Engineer: The target is an HPr domain-containing protein from Thermodesulfobacteriota.

Target sequence: MLKEKVIIENELGLHARPAAKLAEVARRFKARVYLKKGSRTAEASSILDVLTLACQKGSTVEIWAEGEEAERALKEIITLLRSKAP

Starting nanobody, numbered sequentially along its chain: QLQLQESGPGLVKPSETLSLTCTVSGGSVTTGGSEWMWIRQPPGKGLEWIGHIYSSGTTDYNPSLKNRVTISVDTSKNQFSLKLSSVTAADTAVYYCARLRWKGDASLSRGQGTLVTVSS

Predicted structure:
């Protein structure tokens, strides 16, 4: 299980467009990826789970990855989450 | 407390237009800082974002569905709607409407979902 902390920098937070892209990216890998905000956990491949975290700009989120491609999945998802793109 | 309810036909014929309405209560579709969205889950598959609309009327659609999707708001009825044209069996899914508030106290509210089957 690999993990890393990320601060959400998107002006609108982890809203529908980046959440949908996150779910798409997570599904490409032989890995399970989780986002954790406080006590709440979301599977990255589930857009509704991710949106339910309601991460605003400045939110700290832990990213957990496990599986054959966990390291690659973690790197791509961190890059996505650090983007300021709308 | 904000509540969302999907309504529309549960059966749609291939090549026709799927039309759903989300009725909002306990809040207003005109409230800024929100994305009013449609999401679906085909049987045995993951959830797919269809698109959303802002109170301004600006829309953003999933590129894979973009040419077939129209989302609109009816402020007088406090509703927003989905039209998906030229449907096929692949469009069979449970359809959900939802509101993501990204300003103030961020939160997600969603309906309970409605199954739409595309079949002859």
């Amino acid at each position: 299980m690999l993990k890393e902390k990320v601060i959400i920098e998107n002006e609108l937070g982890l809203h529908a467009r980046p959440a949908a892209k996150l779910a798409e990216v997570a599904r490409r890998f032989k890995a399970r990826v989780y986002l954790k905000k406080g006590s709440r956990t979301a599977e990255a491949s589930s857009i509704l789970d991710v949106l339910t975290l309601a991460c605003q700009k400045g939110s700290t989120v832990e990213i957990w990855a496990e599986g054959e491609e966990a390291e690659r999945a973690l790197k791509e998802i961190i890059t996505l989450l650090r983007s300021k793109a709308p | 407390q904000l509540q969302l309810q999907e309504s529309g036909p549960g059966l749609v014929k291939p090549s026709e237009t799927l039309s759903l309405t989300c009725t909002v209560s306990g809040g207003s579709v005109t409230t800024g800082g929100s994305e009013w969205m449609w999401i679906r889950q085909p049987p045995g598959k993951g959830l797919e974002w269809i698109g959303h609309i802002y109170s301004s009327g600006t829309t953003d659609y999933n590129p894979s569905l973009k040419n077939r999707v129209t989302i609109s708001v009816d402020t007088s009825k406090n509703q927003f709607s989905l039209k998906l044209s030229s449907v096929t069996a692949a469009d069979t899914a449970v359809y959900y409407c939802a509101r993501l508030r990204w300003k103030g106290d961020a939160s997600l509210s969603r309906g309970q979902g409605t199954l739409v089957t595309v079949s002859s």

Analyst: All structures and binding outcomes here are computational predictions, and none has been measured.

Engineer: What does K103D do in the binder's CDR3?

Analyst: It is predicted to be harmful, so the starting design remains the running best. K103 only grazes the target's Q56, yet with aspartate the binder has no reliably predicted placement. Reversing the charge may matter, but so faint a contact does not explain the result.

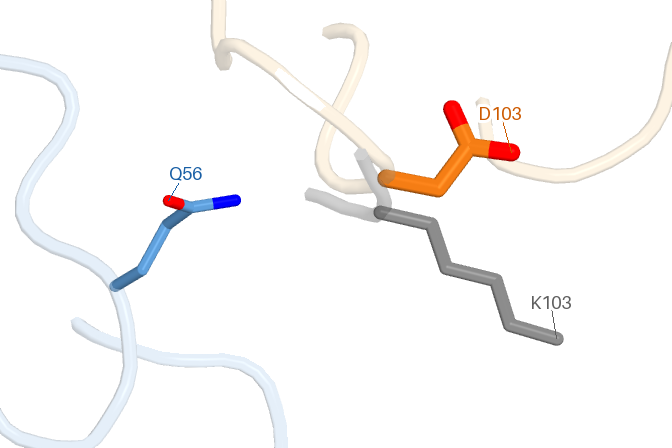
K103D beside target Q56, with the old side chain in gray, the new one in orange and the target in blue. Only one of the repeated predictions is pictured each time, with dashes for its possible hydrogen bonds; the description keeps to bonds found in a majority of the models.

Engineer: And the opposite charge reversal, E35K in CDR1?

Analyst: That is also predicted to be harmful. E35 rests against the target's H15 and hydrogen-bonds to it and to the backbone of A16. The lysine mutant cannot be positioned with confidence. A longer, positive side chain that cannot accept hydrogen bonds probably suits this spot poorly.

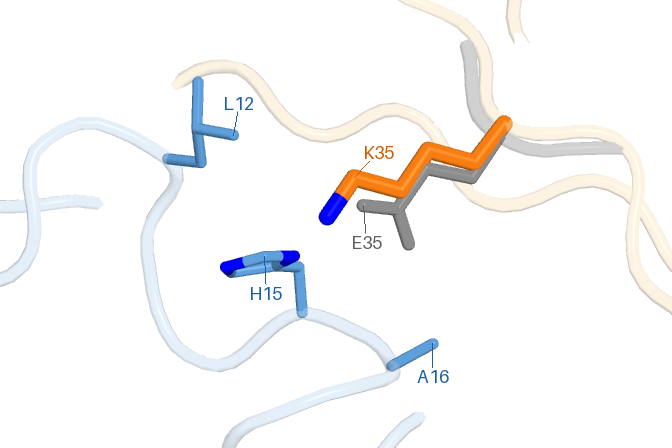
E35K laid onto the earlier design's pose, with target L12, H15 and A16.

Engineer: How does L100W in CDR3 fare?

Analyst: It is predicted to be very helpful, and this mutant becomes the running best. Leucine touches only the target's H15. Tryptophan keeps that contact, reaches L51, A54 and C55, and hydrogen-bonds to the backbone of L12. Its broad ring seems to bridge the target's loops, while its ring NH offers a donor that leucine's side chain lacks.

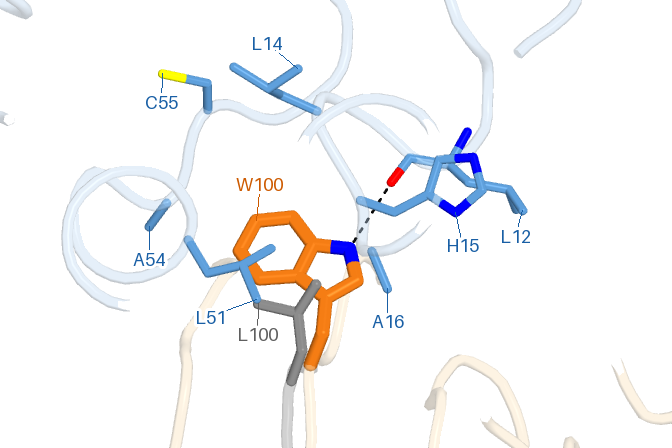
L100W among target L12, H15, L51, A54 and C55.

Engineer: With W100 in place, what about M37Y in CDR1?

Analyst: This substitution is predicted to be severely damaging and is dropped. Methionine lies against the target's helical residues A16 and L51, whereas tyrosine leaves the binding arrangement uncertain. A rigid ring may fit this nonpolar patch less well than a flexible chain.

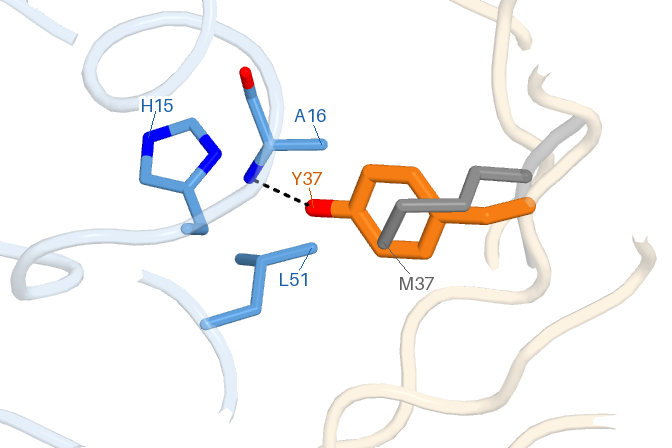
M37Y near target H15, A16 and L51.

Engineer: What happens when CDR3 takes W102I and A106Y together?

Analyst: The pair is predicted to be very harmful. I102 still meets the target's L12, and Y106 still meets A54 and Q56. Elsewhere, however, binder Y54 leaves target L12, and binder W100 loses its hydrogen bond to L12 and its contact with C55. The loop may be displaced, though neither substitution can be blamed alone.

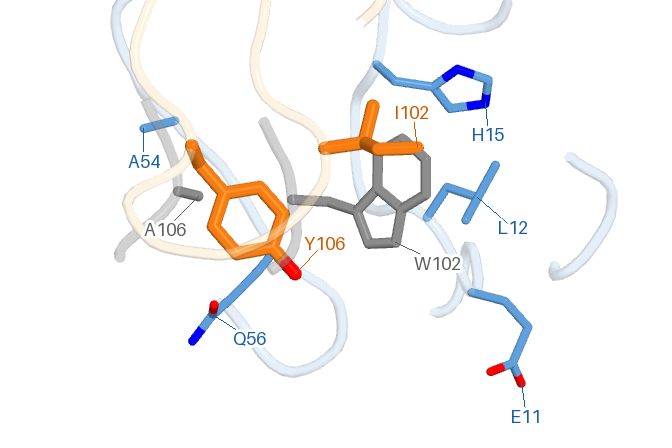
W102I and A106Y with target L12, A54 and Q56.

Engineer: What is the outcome for E35W?

Analyst: Tryptophan here is predicted to be highly damaging. No dependable arrangement emerges to replace glutamate's hydrogen bonds with target H15 and A16. The likely difficulty is bulk, since this is a much larger side chain set close to the target's backbone.

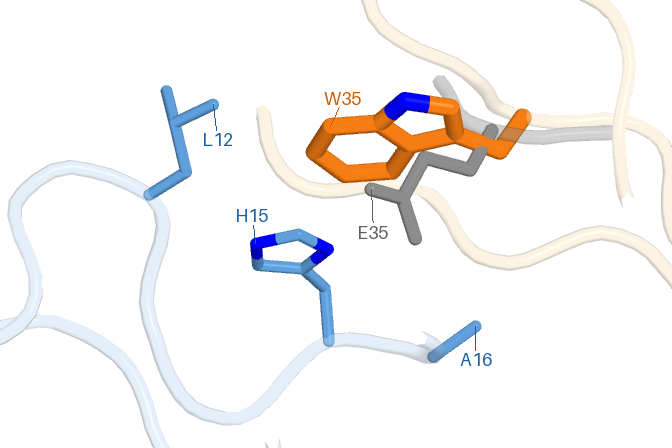
E35W beside target L12, H15 and A16.

Engineer: How about Y61P in CDR2 combined with A106F?

Analyst: Together they are predicted to be very harmful, so only L100W is carried forward so far. Y61 just brushes the target's R17, and A106 sits against A54 and Q56. The mutant's contacts are too uncertain to read. Proline could distort the binder's backbone, or phenylalanine could crowd the target's loop, but the effects cannot be separated.

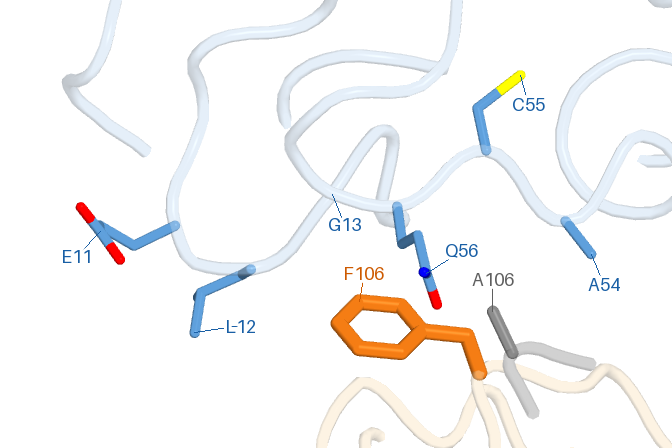
A106F with target residues including A54, C55 and Q56.

Engineer: What does L108F do in CDR3?

Analyst: It is predicted to be advantageous and joins L100W in the running best. Phenylalanine retains leucine's contacts with target L51 and T52 and adds L48. The larger hydrophobic face plausibly covers more of this mostly nonpolar helix surface.

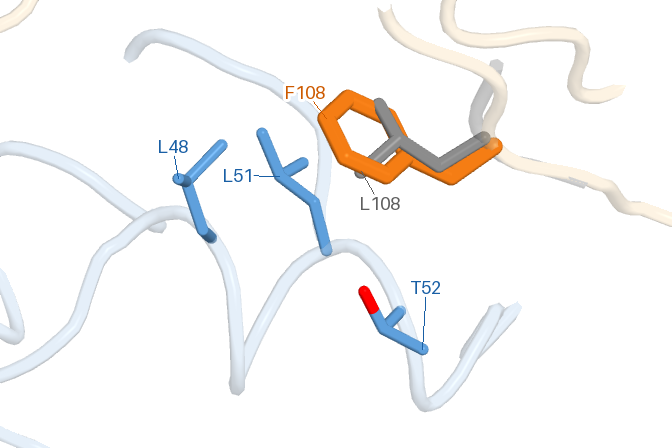
L108F against target L48, L51 and T52.

Engineer: And a phenylalanine in CDR1, M37F?

Analyst: That one is predicted to be harmful. F37 touches target A16 and L51 as methionine does, but its neighbours shift. Binder W49 loses target A16 and I47, binder I39 moves from I47 to L48, and binder D60 gains packing against R17. Alongside the tyrosine result, this suggests that an aromatic ring is awkward here even without a hydroxyl.

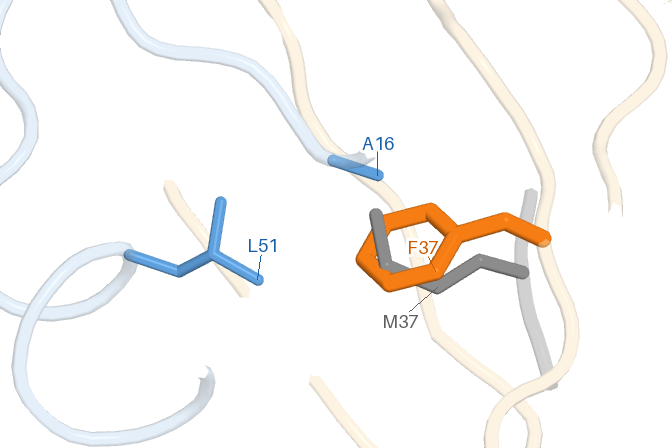
M37F next to target A16 and L51.

Engineer: What comes of E35L?

Analyst: Leucine is predicted to be tolerated, with essentially no change, so the running best keeps E35. L35 still leans on target H15 but gives up the hydrogen bonds. Binder W100 gains target G13 and L14, and binder R101 forms a backbone hydrogen bond to Q56, while binder M37, I39 and W49 lose L51, I47 and A20, respectively. These shifts may cancel out, and moderate size appears to matter more at position 35 than negative charge.

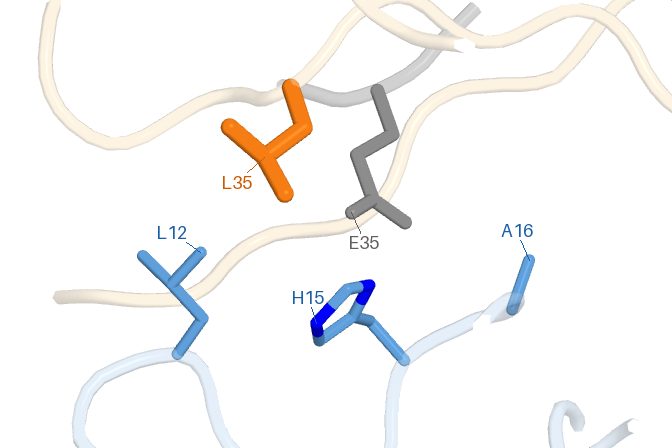
E35L with target L12, H15 and A16.

Engineer: How does G104S in CDR3 compare?

Analyst: It is predicted to be harmless but brings no gain, and glycine stays. G104 hydrogen-bonds through its backbone to the target's Q56, while serine makes no lasting contact with the target. That particular bond therefore seems dispensable.

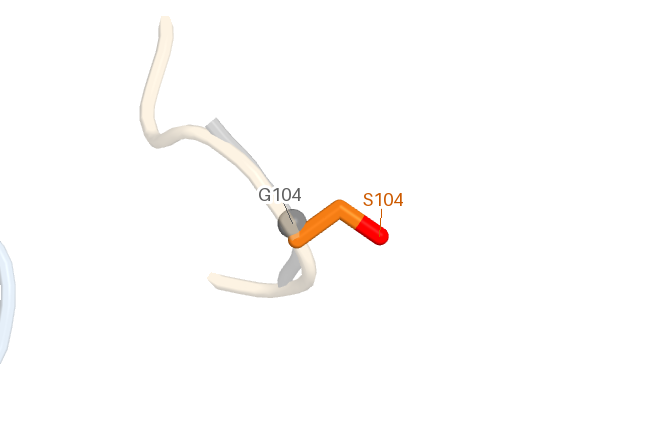
G104S, with no target residue close enough to be drawn.

Engineer: What about E35Y with W102P?

Analyst: This combination is predicted to be strongly damaging. Y35 trades glutamate's interactions with target H15 and A16 for a contact with L12, which P102 also touches, as tryptophan does. Binder M37 loses target L51, and binder I39 and W49 lose I47. A bulky residue at 35 may again interfere, although proline could also reshape CDR3.

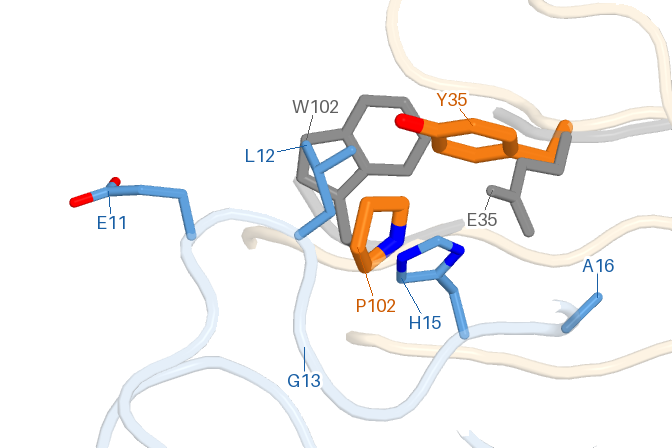
E35Y and W102P near target L12, H15 and A16.

Engineer: And W102L on its own?

Analyst: The substitution is predicted to be harmful. Leucine keeps the contact with target L12, and binder W100 gains L14, but binder A106 parts from Q56. Simply touching L12 appears insufficient, and tryptophan's larger surface may help hold CDR3 in position.

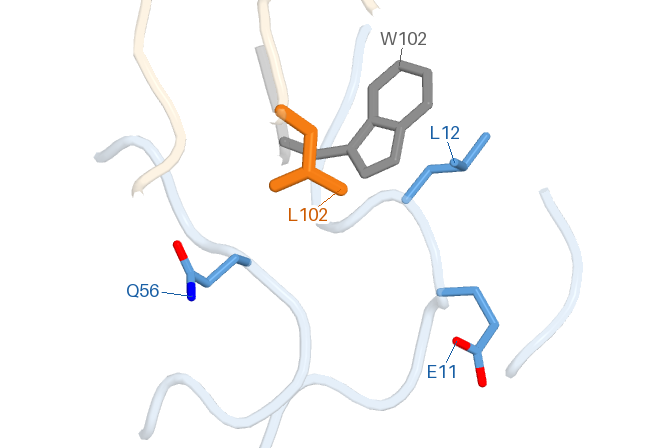
W102L beside target E11, L12 and Q56.

Engineer: What follows from W36S in CDR1 plus Y54L in CDR2?

Analyst: The pair is predicted to be highly advantageous, and both enter the running best with L100W and L108F. Binder L54 settles against target L12, where tyrosine only skims L12 and H15. Position 36 has no persistent target contact before or after, so any effect there is presumably indirect. Binder E35 gains packing against target A16, binder W100 reaches Q56, binder I39 switches from I47 to L48, and binder W49 releases A16 and I47. The interface seems to reseat, but neither substitution can take the credit alone.

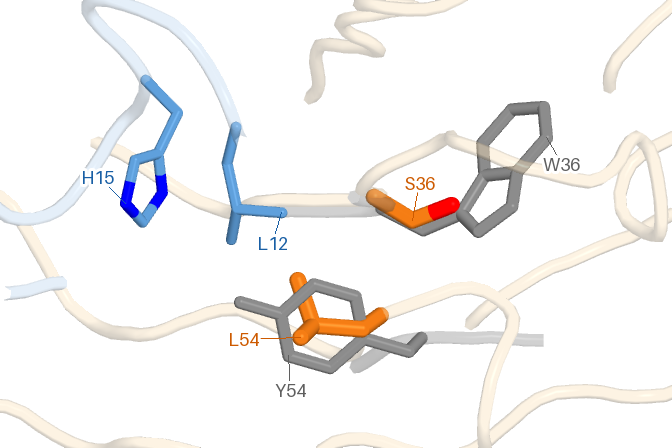
W36S and Y54L with target L12 and H15.

Engineer: On that background, what does A106P do?

Analyst: Proline is predicted to be tolerated, leaving things about level, so alanine is retained. Either residue rests against the target's Q56. The compact ring apparently fits this part of CDR3 without adding anything useful.

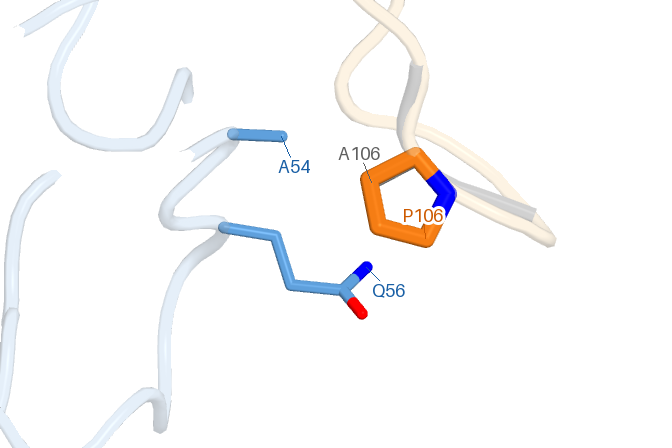
A106P next to target A54 and Q56.

Engineer: How do L54I and W102N fare together?

Analyst: They are predicted to be very harmful. I54 no longer holds target L12. N102 hydrogen-bonds to the L12 backbone but gives up tryptophan's packing there and its backbone bond to Q56. Binder E35 loses packing against target A16, binder W49 exchanges R17 for I47, and binder W100 exchanges Q56 for G13 and L14. Reduced nonpolar cover over L12 is a plausible cause, with each substitution's share unknown.

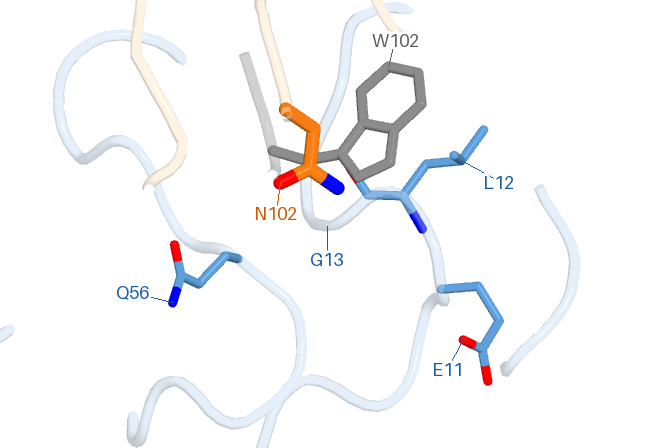
W102N among target E11, L12, G13 and Q56.

Engineer: What about W102Y together with F108Y?

Analyst: This mutant is predicted to be severely damaging. Y102 preserves tryptophan's contacts with target L12 and Q56, while Y108 keeps L51 and T52 but loses L48. Binder E35 loses its hold on target A16, which binder W49 now touches, and binder M37 loses L51. A hydroxyl beside the nonpolar helix, a smaller ring at 102, or both could be responsible.

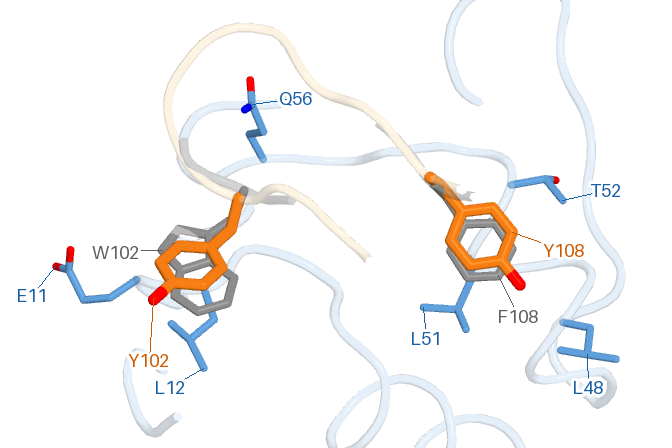
W102Y and F108Y with target L12, L48, L51, T52 and Q56.

Engineer: And W100Y?

Analyst: Tyrosine is predicted to be harmful, so tryptophan stays. Y100 still touches target H15 and A54, but it hydrogen-bonds to the backbone of C55 instead of L12 and loses the packing against C55 and Q56. Binder I39 and W49 regain target I47, and binder A106 regains A54, apparently without compensating. The smaller ring probably spans the target's loops less well.

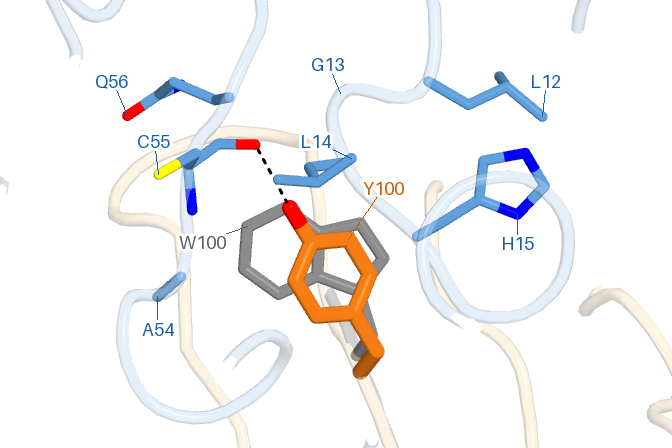
W100Y among target L12, H15, A54, C55 and Q56.

Engineer: Which design comes out best overall?

Analyst: The one carrying W36S, Y54L, L100W and L108F. It is predicted to bind far better than the start, and its interface is modelled with confidence.

Final sequence: QLQLQESGPGLVKPSETLSLTCTVSGGSVTTGGSESMWIRQPPGKGLEWIGHILSSGTTDYNPSLKNRVTISVDTSKNQFSLKLSSVTAADTAVYYCARWRWKGDASFSRGQGTLVTVSS

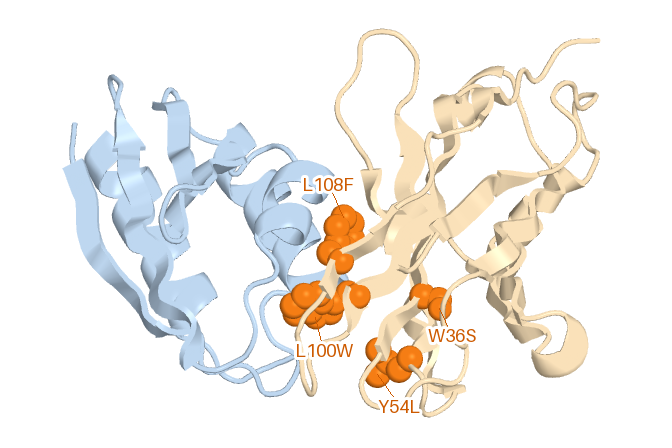
The whole final complex, with the target in pale blue, the binder in pale orange and the side chains that differ from the start as orange spheres.

Engineer: What does this target want from a binder?

Analyst: The predictions favor broad hydrophobic cover, supported by hydrogen bonds. Against the target's loops, they favor tryptophan at binder position 100, spanning H15 and A54 to Q56 while bonding to the L12 backbone. Target L12 is covered by binder W102 and L54, though that leucine's benefit is seen only together with S36.

On the target's helices, binder F108 covers L48, L51 and T52, and framework residues I39, L47, Y96 and R110 also gather around target L48. The binder's flexible M37 fits against target A16 and L51, its W49 lies on R17 and A20, and its D60 forms a salt bridge with R17. Beside target H15, binder position 35 does best with a medium-sized side chain, either glutamate or leucine. Serine at 104 and proline at 106 are tolerated.

The predictions disfavor lysine or tryptophan at binder position 35, aromatic rings at 37, aspartate at 103, and smaller replacements for the tryptophans at 100 and 102. Aromatics at 106 and tyrosine at 108 also look best avoided, although that evidence comes only from paired substitutions.